The target is a protein-tyrosine-phosphatase from Bacillota.

Target sequence: MIKVMFVCHGNICRSPMAEFIMKKLVSDCGLTDEFYIASSATSTEELGNPVYPPARSELAEHSIGCAGKTAVQLRKSDYEKYDYFIGMDTANIRNMNRIF

Starting nanobody, numbered sequentially along the chain: EVQLLESGGGLVQPGGSLRLSCAASGRTFSIILMAWFRQAPGKERELVSEIVKTGTIDYADSVKGRFTISRDNSKNTLYLQMNSLKPEDTAVYYCNALSRRRGTTYDYWGQGTLVTVSS

Predicted starting complex, target first:
């Protein structure tokens, strides 16, 4: 099983979009059991909030759901739990390095 | 400019069923999806289920197989059939609609309807 964590600043827009797009692609390929896919934030600003409405709308137009998602924080302990950490910009990478 | 009104909440025993309704009025032609959110005491508001104008449906894992979303386009009414209810389903349930006009996304909320699952 390959474990992937997408990371952005707030975890309400870019990283949830990446998470649910990848989940859809994996499902369409019949590989759901081969991947564990998540997303989280480098900040605390949006914790607990649902996906940003324009992002949710964009996903929905492509028949991709995001039901159940709320923003969660990237934790130092996640380093040992995931195989890949994917930032959405260079600031995400810098902030991830500070956490790990 | 879009108004949403929920109904159908109440007190029900574990294992029971409820059907929620949400009537949409106003400029409903621009609605691109409708959804049910819920918020339990002390918890985050979460997207439970949504139905896109094109017919695509999504469910949170916690309700999959127990809840069924549907929409009557002739009445602009959204439904949530909730079966096999658990105490964990206790929450205020909110109707939500997203509309799009000229590239701008607008979100609309109902007032909420309380569902209590308790013996």
């Amino acid at each position: 099983m390959i474990k992937v964590m997408f990371v952005c600043h707030g975890n309400i827009c870019r990283s949830p979009m990446a998470e649910f797009i990848m989940k859809k692609l994996v499902s369409d390929c019949g590989l759901t059991d081969e991947f564990y896919i998540a997303s989280s934030a480098t900040s605390t600003e949006e914790l607990g909030n649902p996906v940003y409405p324009p992002a949710r709308s964009e996903l929905a137009e492509h028949s991709i759901g995001c039901a159940g998602k709320t923003a969660v924080q990237l934790r130092k302990s996640d380093y040992e739990k995931y195989d890949y950490f994917i930032g959405m910009d260079t600031a995400n990478i810098r902030n991830m390095n500070r956490i790990f | 400019e879009v108004q949403l009104l929920e109904s159908g909440g109440g007190l029900v025993q574990p294992g029971g069923s409820l059907r929620l309704s949400c009537a949409a009025s106003g400029r409903t032609f621009s609605i691109i999806l409708m959804a049910w959110f819920r918020q339990a005491p002390g918890k985050e508001r979460e997207l439970v289920s949504e139905i896109v104008k094109t017919g695509t449906i999504d469910y949170a894992d916690s309700v999959k197989g127990r809840f069924t979303i549907s929409r009557d386009n002739s009445k602009n009414t959204l439904y949530l059939q909730m079966n096999s209810l658990k105490p964990e389903d206790t929450a205020v349930y909110y109707c939500n609609a997203l509309s799009r006009r000229r590239g701008t996304t607008y979100d609309y909320w109902g007032q909420g309807t309380l569902v209590t699952v308790s013996s």

Nothing here has been measured: every structure and every effect on binding is a model's prediction.

## Aspartate at 54

With T54D, is predicted binding tightened or loosened? Tightened greatly, by the look of it. The binder's Thr54, in CDR2, has no steady contact, whereas Asp54 hydrogen-bonds to target Ser63, whose hydroxyl is a natural partner for a carboxylate. Binder Glu50 also gains a hydrogen bond to the backbone of target Cys66. This mutant becomes the template for further substitutions.

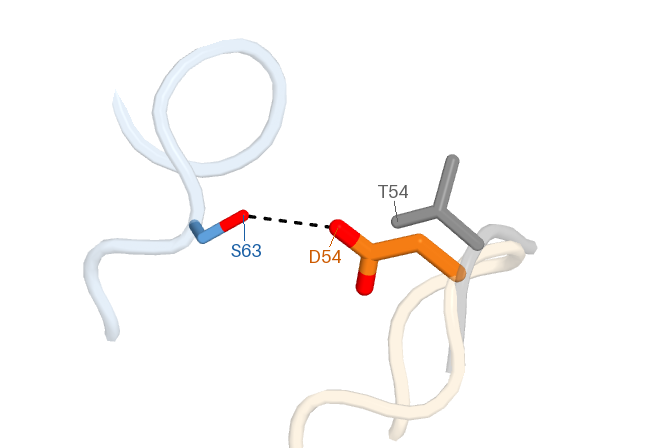
T54D beside target Ser63, with the old side chain gray, the new one orange and the target blue. Here and below, any dashes link polar atoms that lie close in one sampled model; a bond that most other predictions lack is treated as absent in the text.

## Glutamate at 58

Does D58E sacrifice predicted binding strength? Yes, a great deal. The binder's Asp58, in CDR2, lies against target Gly65 and Ala67 and hydrogen-bonds to the backbone of Cys66 and Ala67. With glutamate, the model finds no reliable way to dock. The charge is unchanged, so the extra methylene probably carries the carboxylate out of position.

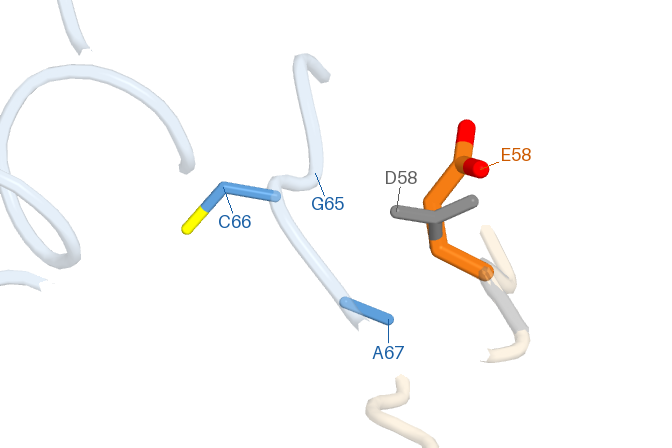
D58E with target Gly65, Cys66 and Ala67.

## Glutamine at 54

Is binding expected to get worse or better with D54Q? Worse, most likely. The longer, neutral glutamine gives up the hydrogen bond to target Ser63 and finds no lasting replacement. Binder Glu50 loses its bond to target Cys66 too. The template keeps Asp54.

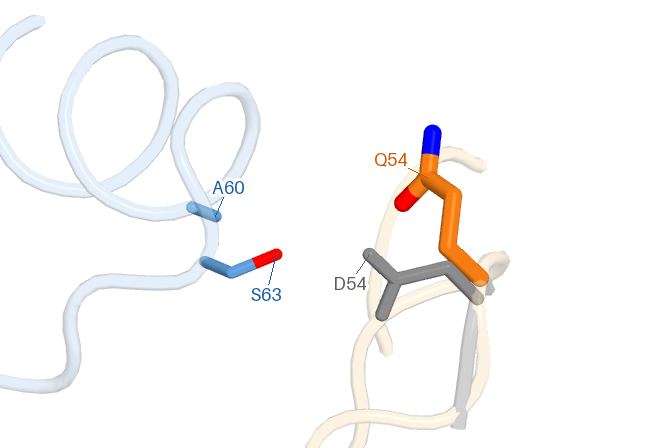
D54Q with target Ala60 and Ser63.

## Leucine at 52

If V52L goes into the binder, is the modelled complex more or less stable? More stable. Val52, in CDR2, rests on target Ala60, while leucine also reaches Ser63, which binder Thr56 stops leaning on. The larger hydrophobic side chain seems to cover the end of the target helix better. Leu52 joins the template.

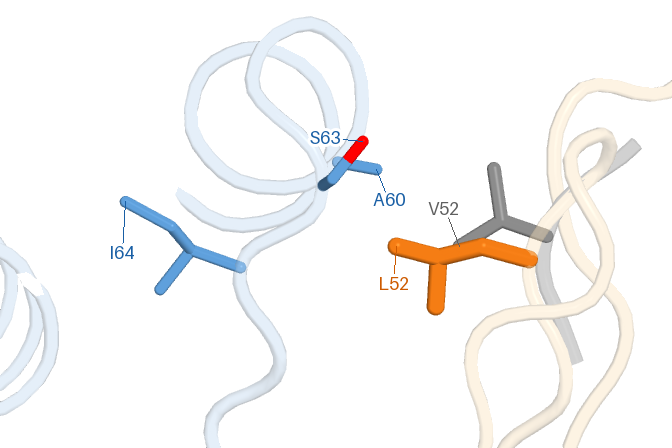
V52L with target Ala60, Ser63 and Ile64.

## Alanine at 33

What's the predicted verdict on L33A? Neutral, with binding about unchanged. The binder's Leu33, in CDR1, only grazes target Arg56 and Ala60, and alanine still brushes Arg56, so there is apparently little to lose. Binder Ile32 and Leu52 gain contacts with target Glu61 and Ile64, respectively, to no clear benefit. The template stays as it is.

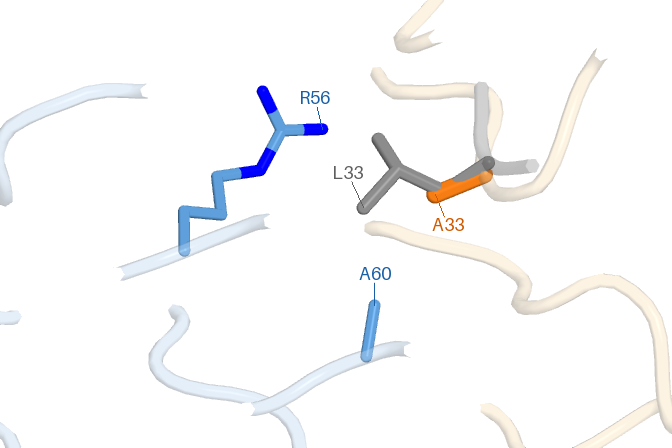
L33A with target Arg56 and Ala60.

## Histidine at 105

With T105H, is modelled binding tightened or loosened? Loosened, it appears. The binder's Thr105, in CDR3, sits against target Pro53, Pro54 and Ser57 and hydrogen-bonds to that serine. Histidine keeps everything but the Pro53 contact, suggesting that a flat ring fits the prolines less well than a compact, branched side chain. Thr105 stays.

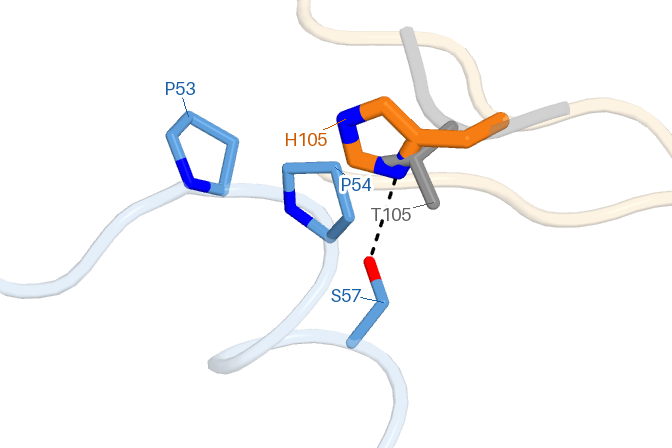
T105H with target Pro53, Pro54 and Ser57.

## Tyrosine at 33

Does L33Y cost binding strength in the prediction? Yes, heavily. Tyrosine presses on target Ala60, which leucine only skims, but the salt bridge from binder Glu50 to target Arg56 disappears. The bulky ring may be crowding that charged pair, and the mutant is set aside.

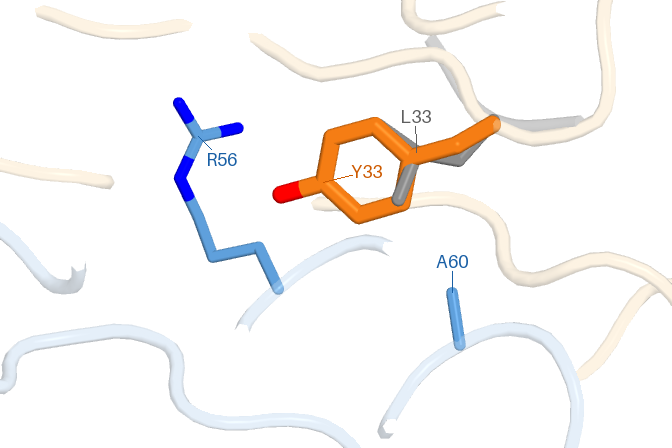
L33Y with target Arg56 and Ala60.

## Aspartate at 52

Can you tell whether predicted binding gets worse or better with L52D? Much worse, most likely. Aspartate hardly reaches target Ala60 and Ser63, both of which leucine covers. Binder Asp54 and Thr105 also lose their hydrogen bonds to target Ser63 and Ser57, respectively. A charge seems ill suited to a spot that rewards nonpolar packing, so Leu52 remains.

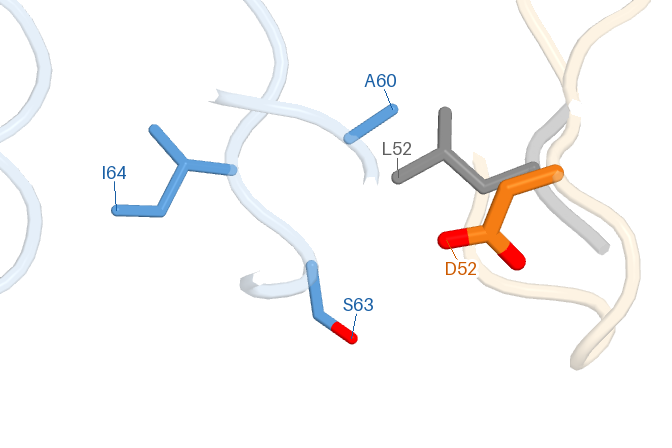
L52D with target Ala60, Ser63 and Ile64.

## Positions 32, 50 and 59

If I32V, E50L and Y59D go in together, is the computed complex more or less stable? Far less stable, with no trustworthy binding geometry. In the template, Ile32 touches target Ser57, Glu50 engages target Arg56 and the Cys66 backbone, and Tyr59 only brushes target Ala67. Leucine can make neither of Glu50's polar bonds, which makes E50L a suspect, but the three effects cannot be separated. None is kept.

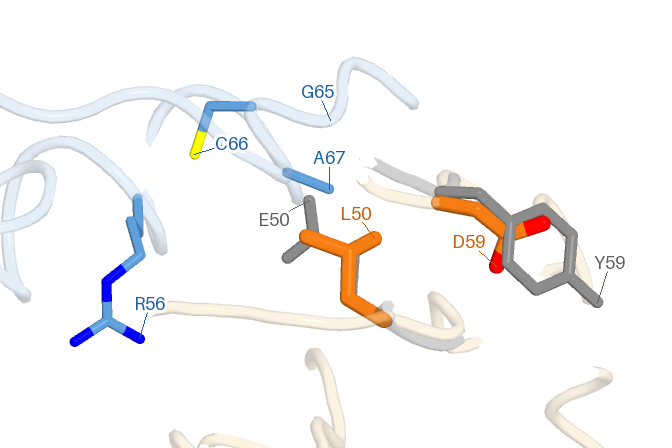
E50L and Y59D with target Arg56, Gly65, Cys66 and Ala67.

## Positions 33, 54 and 107

What's the model's verdict on L33K, D54G and D107I together? Strongly unfavourable, with no convincing complex. Glycine cannot make Asp54's side-chain bond to target Ser63, lysine brings a positive charge near target Arg56, and isoleucine replaces a CDR3 aspartate that rests on target Pro53. Any of these could contribute, and the template takes none of them.

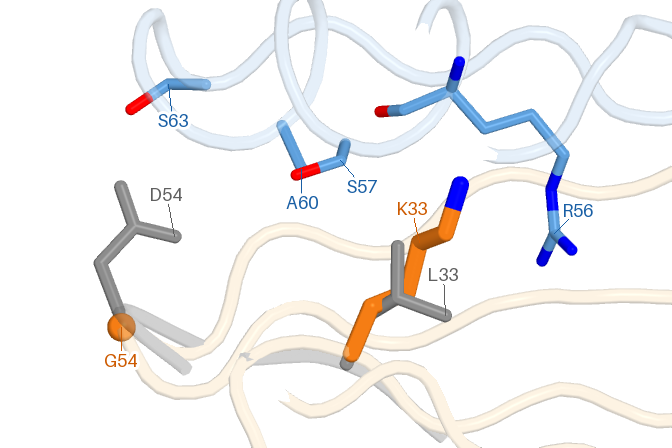
L33K and D54G, laid onto the template's pose, with target Arg56, Ser57, Ala60 and Ser63.

## Positions 33, 34 and 58

With L33A, M34T and D58G, is predicted binding tightened or loosened? Tightened, by the look of it. Like Leu33, binder Ala33 scarcely meets the target, and neither methionine nor threonine at 34 makes a steady contact. Gly58 gives up aspartate's hydrogen bonds to the target backbone and merely skims Ala67. Elsewhere, binder Ile32, Leu52 and Arg100 gain packing against target Glu61, Ile64 and Glu58, respectively.

Smaller side chains may let the surfaces settle together. L33A alone is neutral, but no mutant isolates the other two, so the credit belongs to the set. All three enter the template.

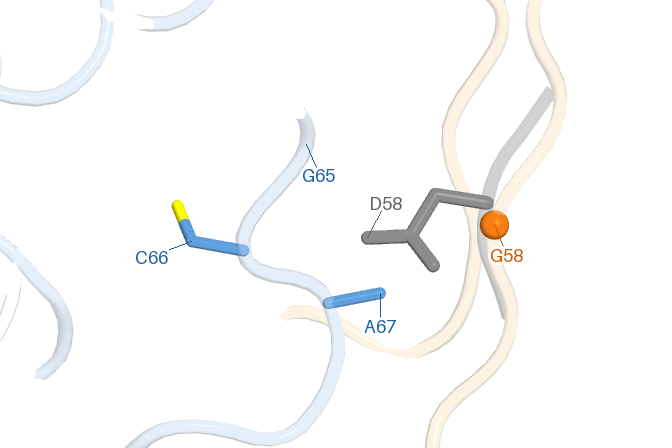
D58G with target Gly65, Cys66 and Ala67.

## Arginine at 50

Does E50R sacrifice expected binding strength? Yes, severely, and no dependable pose emerges. The template's Glu50, in CDR2, forms a salt bridge with target Arg56 and hydrogen-bonds to the backbone of Cys66 and Ala67. Arginine would put like charges together and cannot accept those hydrogen bonds, which probably explains the loss. Glu50 stays.

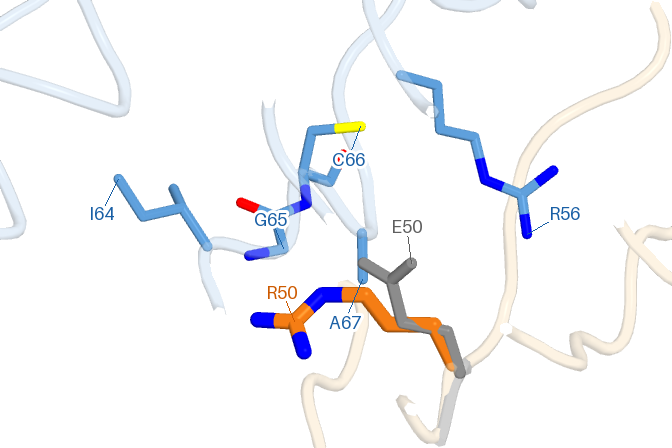
E50R, laid onto the template's pose, with target Arg56 and the Ile64 to Ala67 loop.

## Serine at 58

Is binding expected to get worse or better with G58S? Most likely neither. Unlike glycine, serine touches target Gly65 and hydrogen-bonds to the Ala67 backbone, but binder Glu50 loses those very interactions. The contacts seem simply to change hands, and the template keeps glycine.

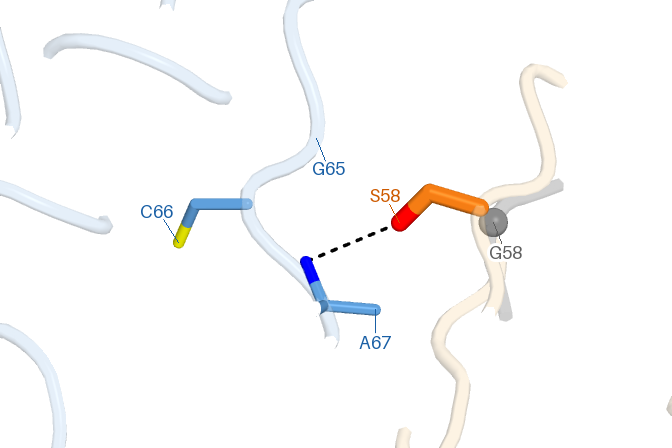
G58S with target Gly65, Cys66 and Ala67.

## Tyrosine at 58

If G58Y goes in, is the modelled complex more or less stable? Less stable. Tyrosine adds packing on target Ile64 and Gly65 and hydrogen bonds to the backbone of Ser63 and Gly65, while binder Glu50 loses touch with Gly65. The contacts alone do not explain the decline, though a large ring may be awkward to accommodate against this loop. Gly58 remains.

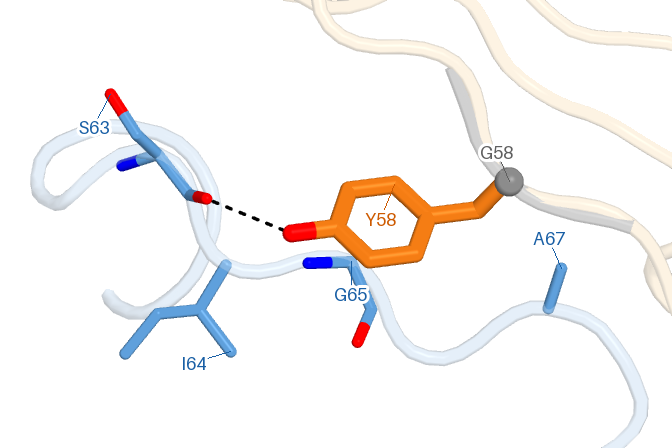
G58Y with target Ser63, Ile64, Gly65 and Ala67.

## Lysine at 100

What's the predicted verdict on R100K? Neutral, with much the same binding. The binder's Arg100, in CDR3, hydrogen-bonds to target Ser57, lies along Glu58 and Glu61, and forms a salt bridge with Glu58. Lysine drops the hydrogen bond but pairs with both glutamates. Positive charge may be what counts at this acidic patch, and Arg100 stays.

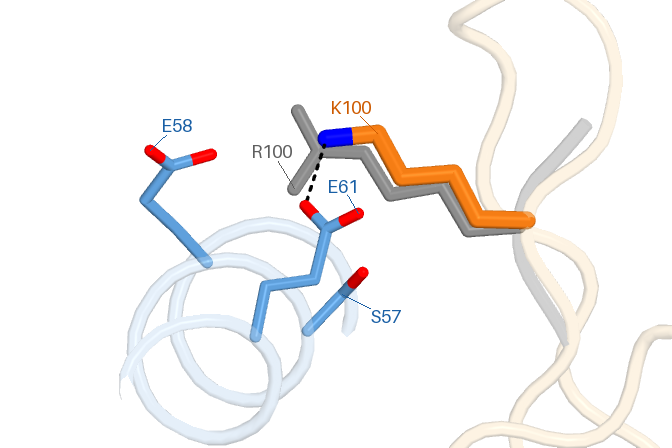
R100K with target Ser57, Glu58 and Glu61.

## Threonine at 54

With D54T, is computed binding tightened or loosened? Loosened sharply, it seems. This time threonine does hydrogen-bond to target Ser63, as aspartate does, though binder Arg100 loses its packing on target Glu58. The contacts hardly account for so large a drop. Since glutamine also falls short, aspartate's charge or exact geometry may matter beyond the bond itself. The template keeps Asp54.

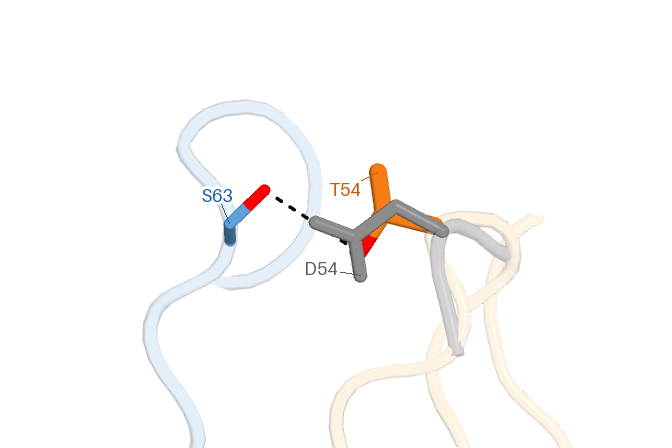
D54T beside target Ser63.

## Serine at 105

Does T105S give up binding strength in the model? Yes, it does. Serine keeps the hydrogen bond to target Ser57 but loses threonine's packing on Pro53, Pro54 and Ser57. Taken with the histidine result, this suggests that the position needs threonine's snug shape, methyl group included. The mutant is not kept.

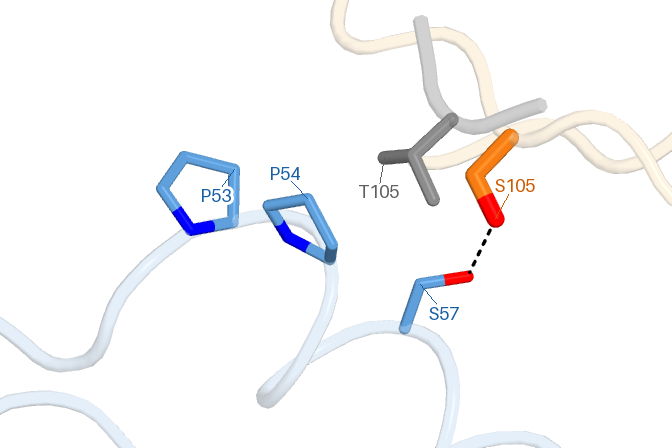
T105S with target Pro53, Pro54 and Ser57.

## Phenylalanine at 98

Can you tell whether predicted binding gets worse or better with L98F? Far worse, most likely. The binder's Leu98, in CDR3, nestles against target Arg56 and Ser57, whereas the phenylalanine mutant cannot be placed with any certainty. Both residues are hydrophobic, so the rigid ring is probably too large for the space. Leu98 stays.

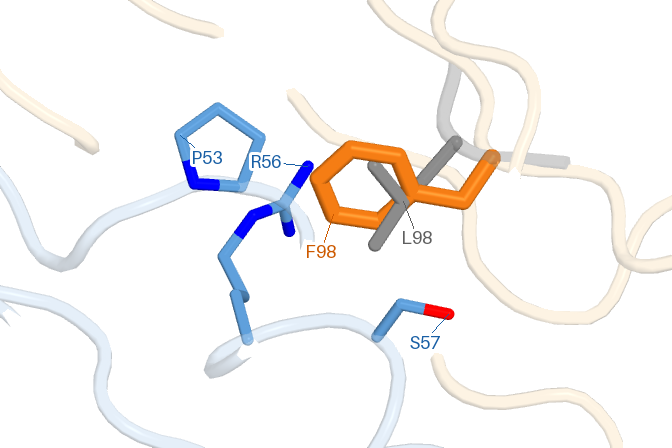
L98F with target Pro53, Arg56 and Ser57.

## What the predictions favour

The best design carries L33A, M34T, V52L, T54D and D58G. It is predicted to bind far better than the starting nanobody, with a confidently modelled interface.

Its sequence: EVQLLESGGGLVQPGGSLRLSCAASGRTFSIIATAWFRQAPGKERELVSEILKDGTIGYADSVKGRFTISRDNSKNTLYLQMNSLKPEDTAVYYCNALSRRRGTTYDYWGQGTLVTVSS

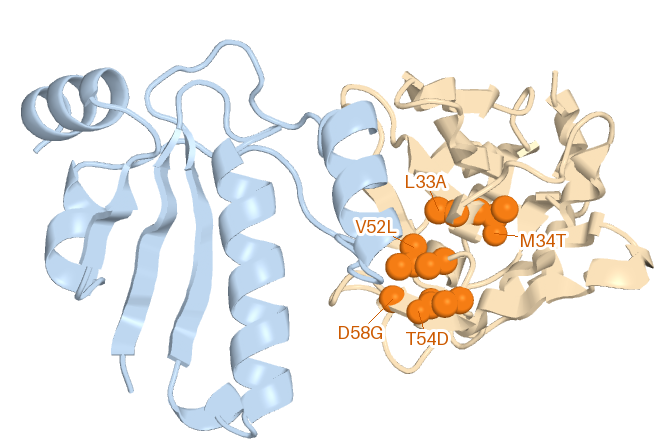
The final complex, with the target pale blue, the binder pale orange and the side chains that differ from the start as orange spheres.

The predictions favour a binder that surrounds target Arg56, with Glu50 supplying a negative charge, Asn96 a hydrogen bond and Leu98 aliphatic packing. Glu50 also grips the backbone of target Cys66 and Ala67. The binder's framework residues Phe37, Glu44 and Leu47 extend the interface, though no mutant tests them.

Along the target helix, the model prefers binder Thr105 against Pro53, Pro54 and Ser57, and arginine or lysine at binder position 100 facing Glu58 and Glu61. Where the helix ends, it prefers Leu52 over target Ala60, Ser63 and Ile64, and Asp54 bonded to Ser63. Small residues are well tolerated nearby: alanine at binder position 33, and glycine or serine at 58.

The predictions argue against aromatic rings at binder positions 33, 58, 98 and 105, a positive charge at 50, a negative one at 52, glutamate at 58, and giving up Asp54 or the methyl group of Thr105. They also caution against adding contacts for their own sake, since a new one can come at the expense of a neighbour's.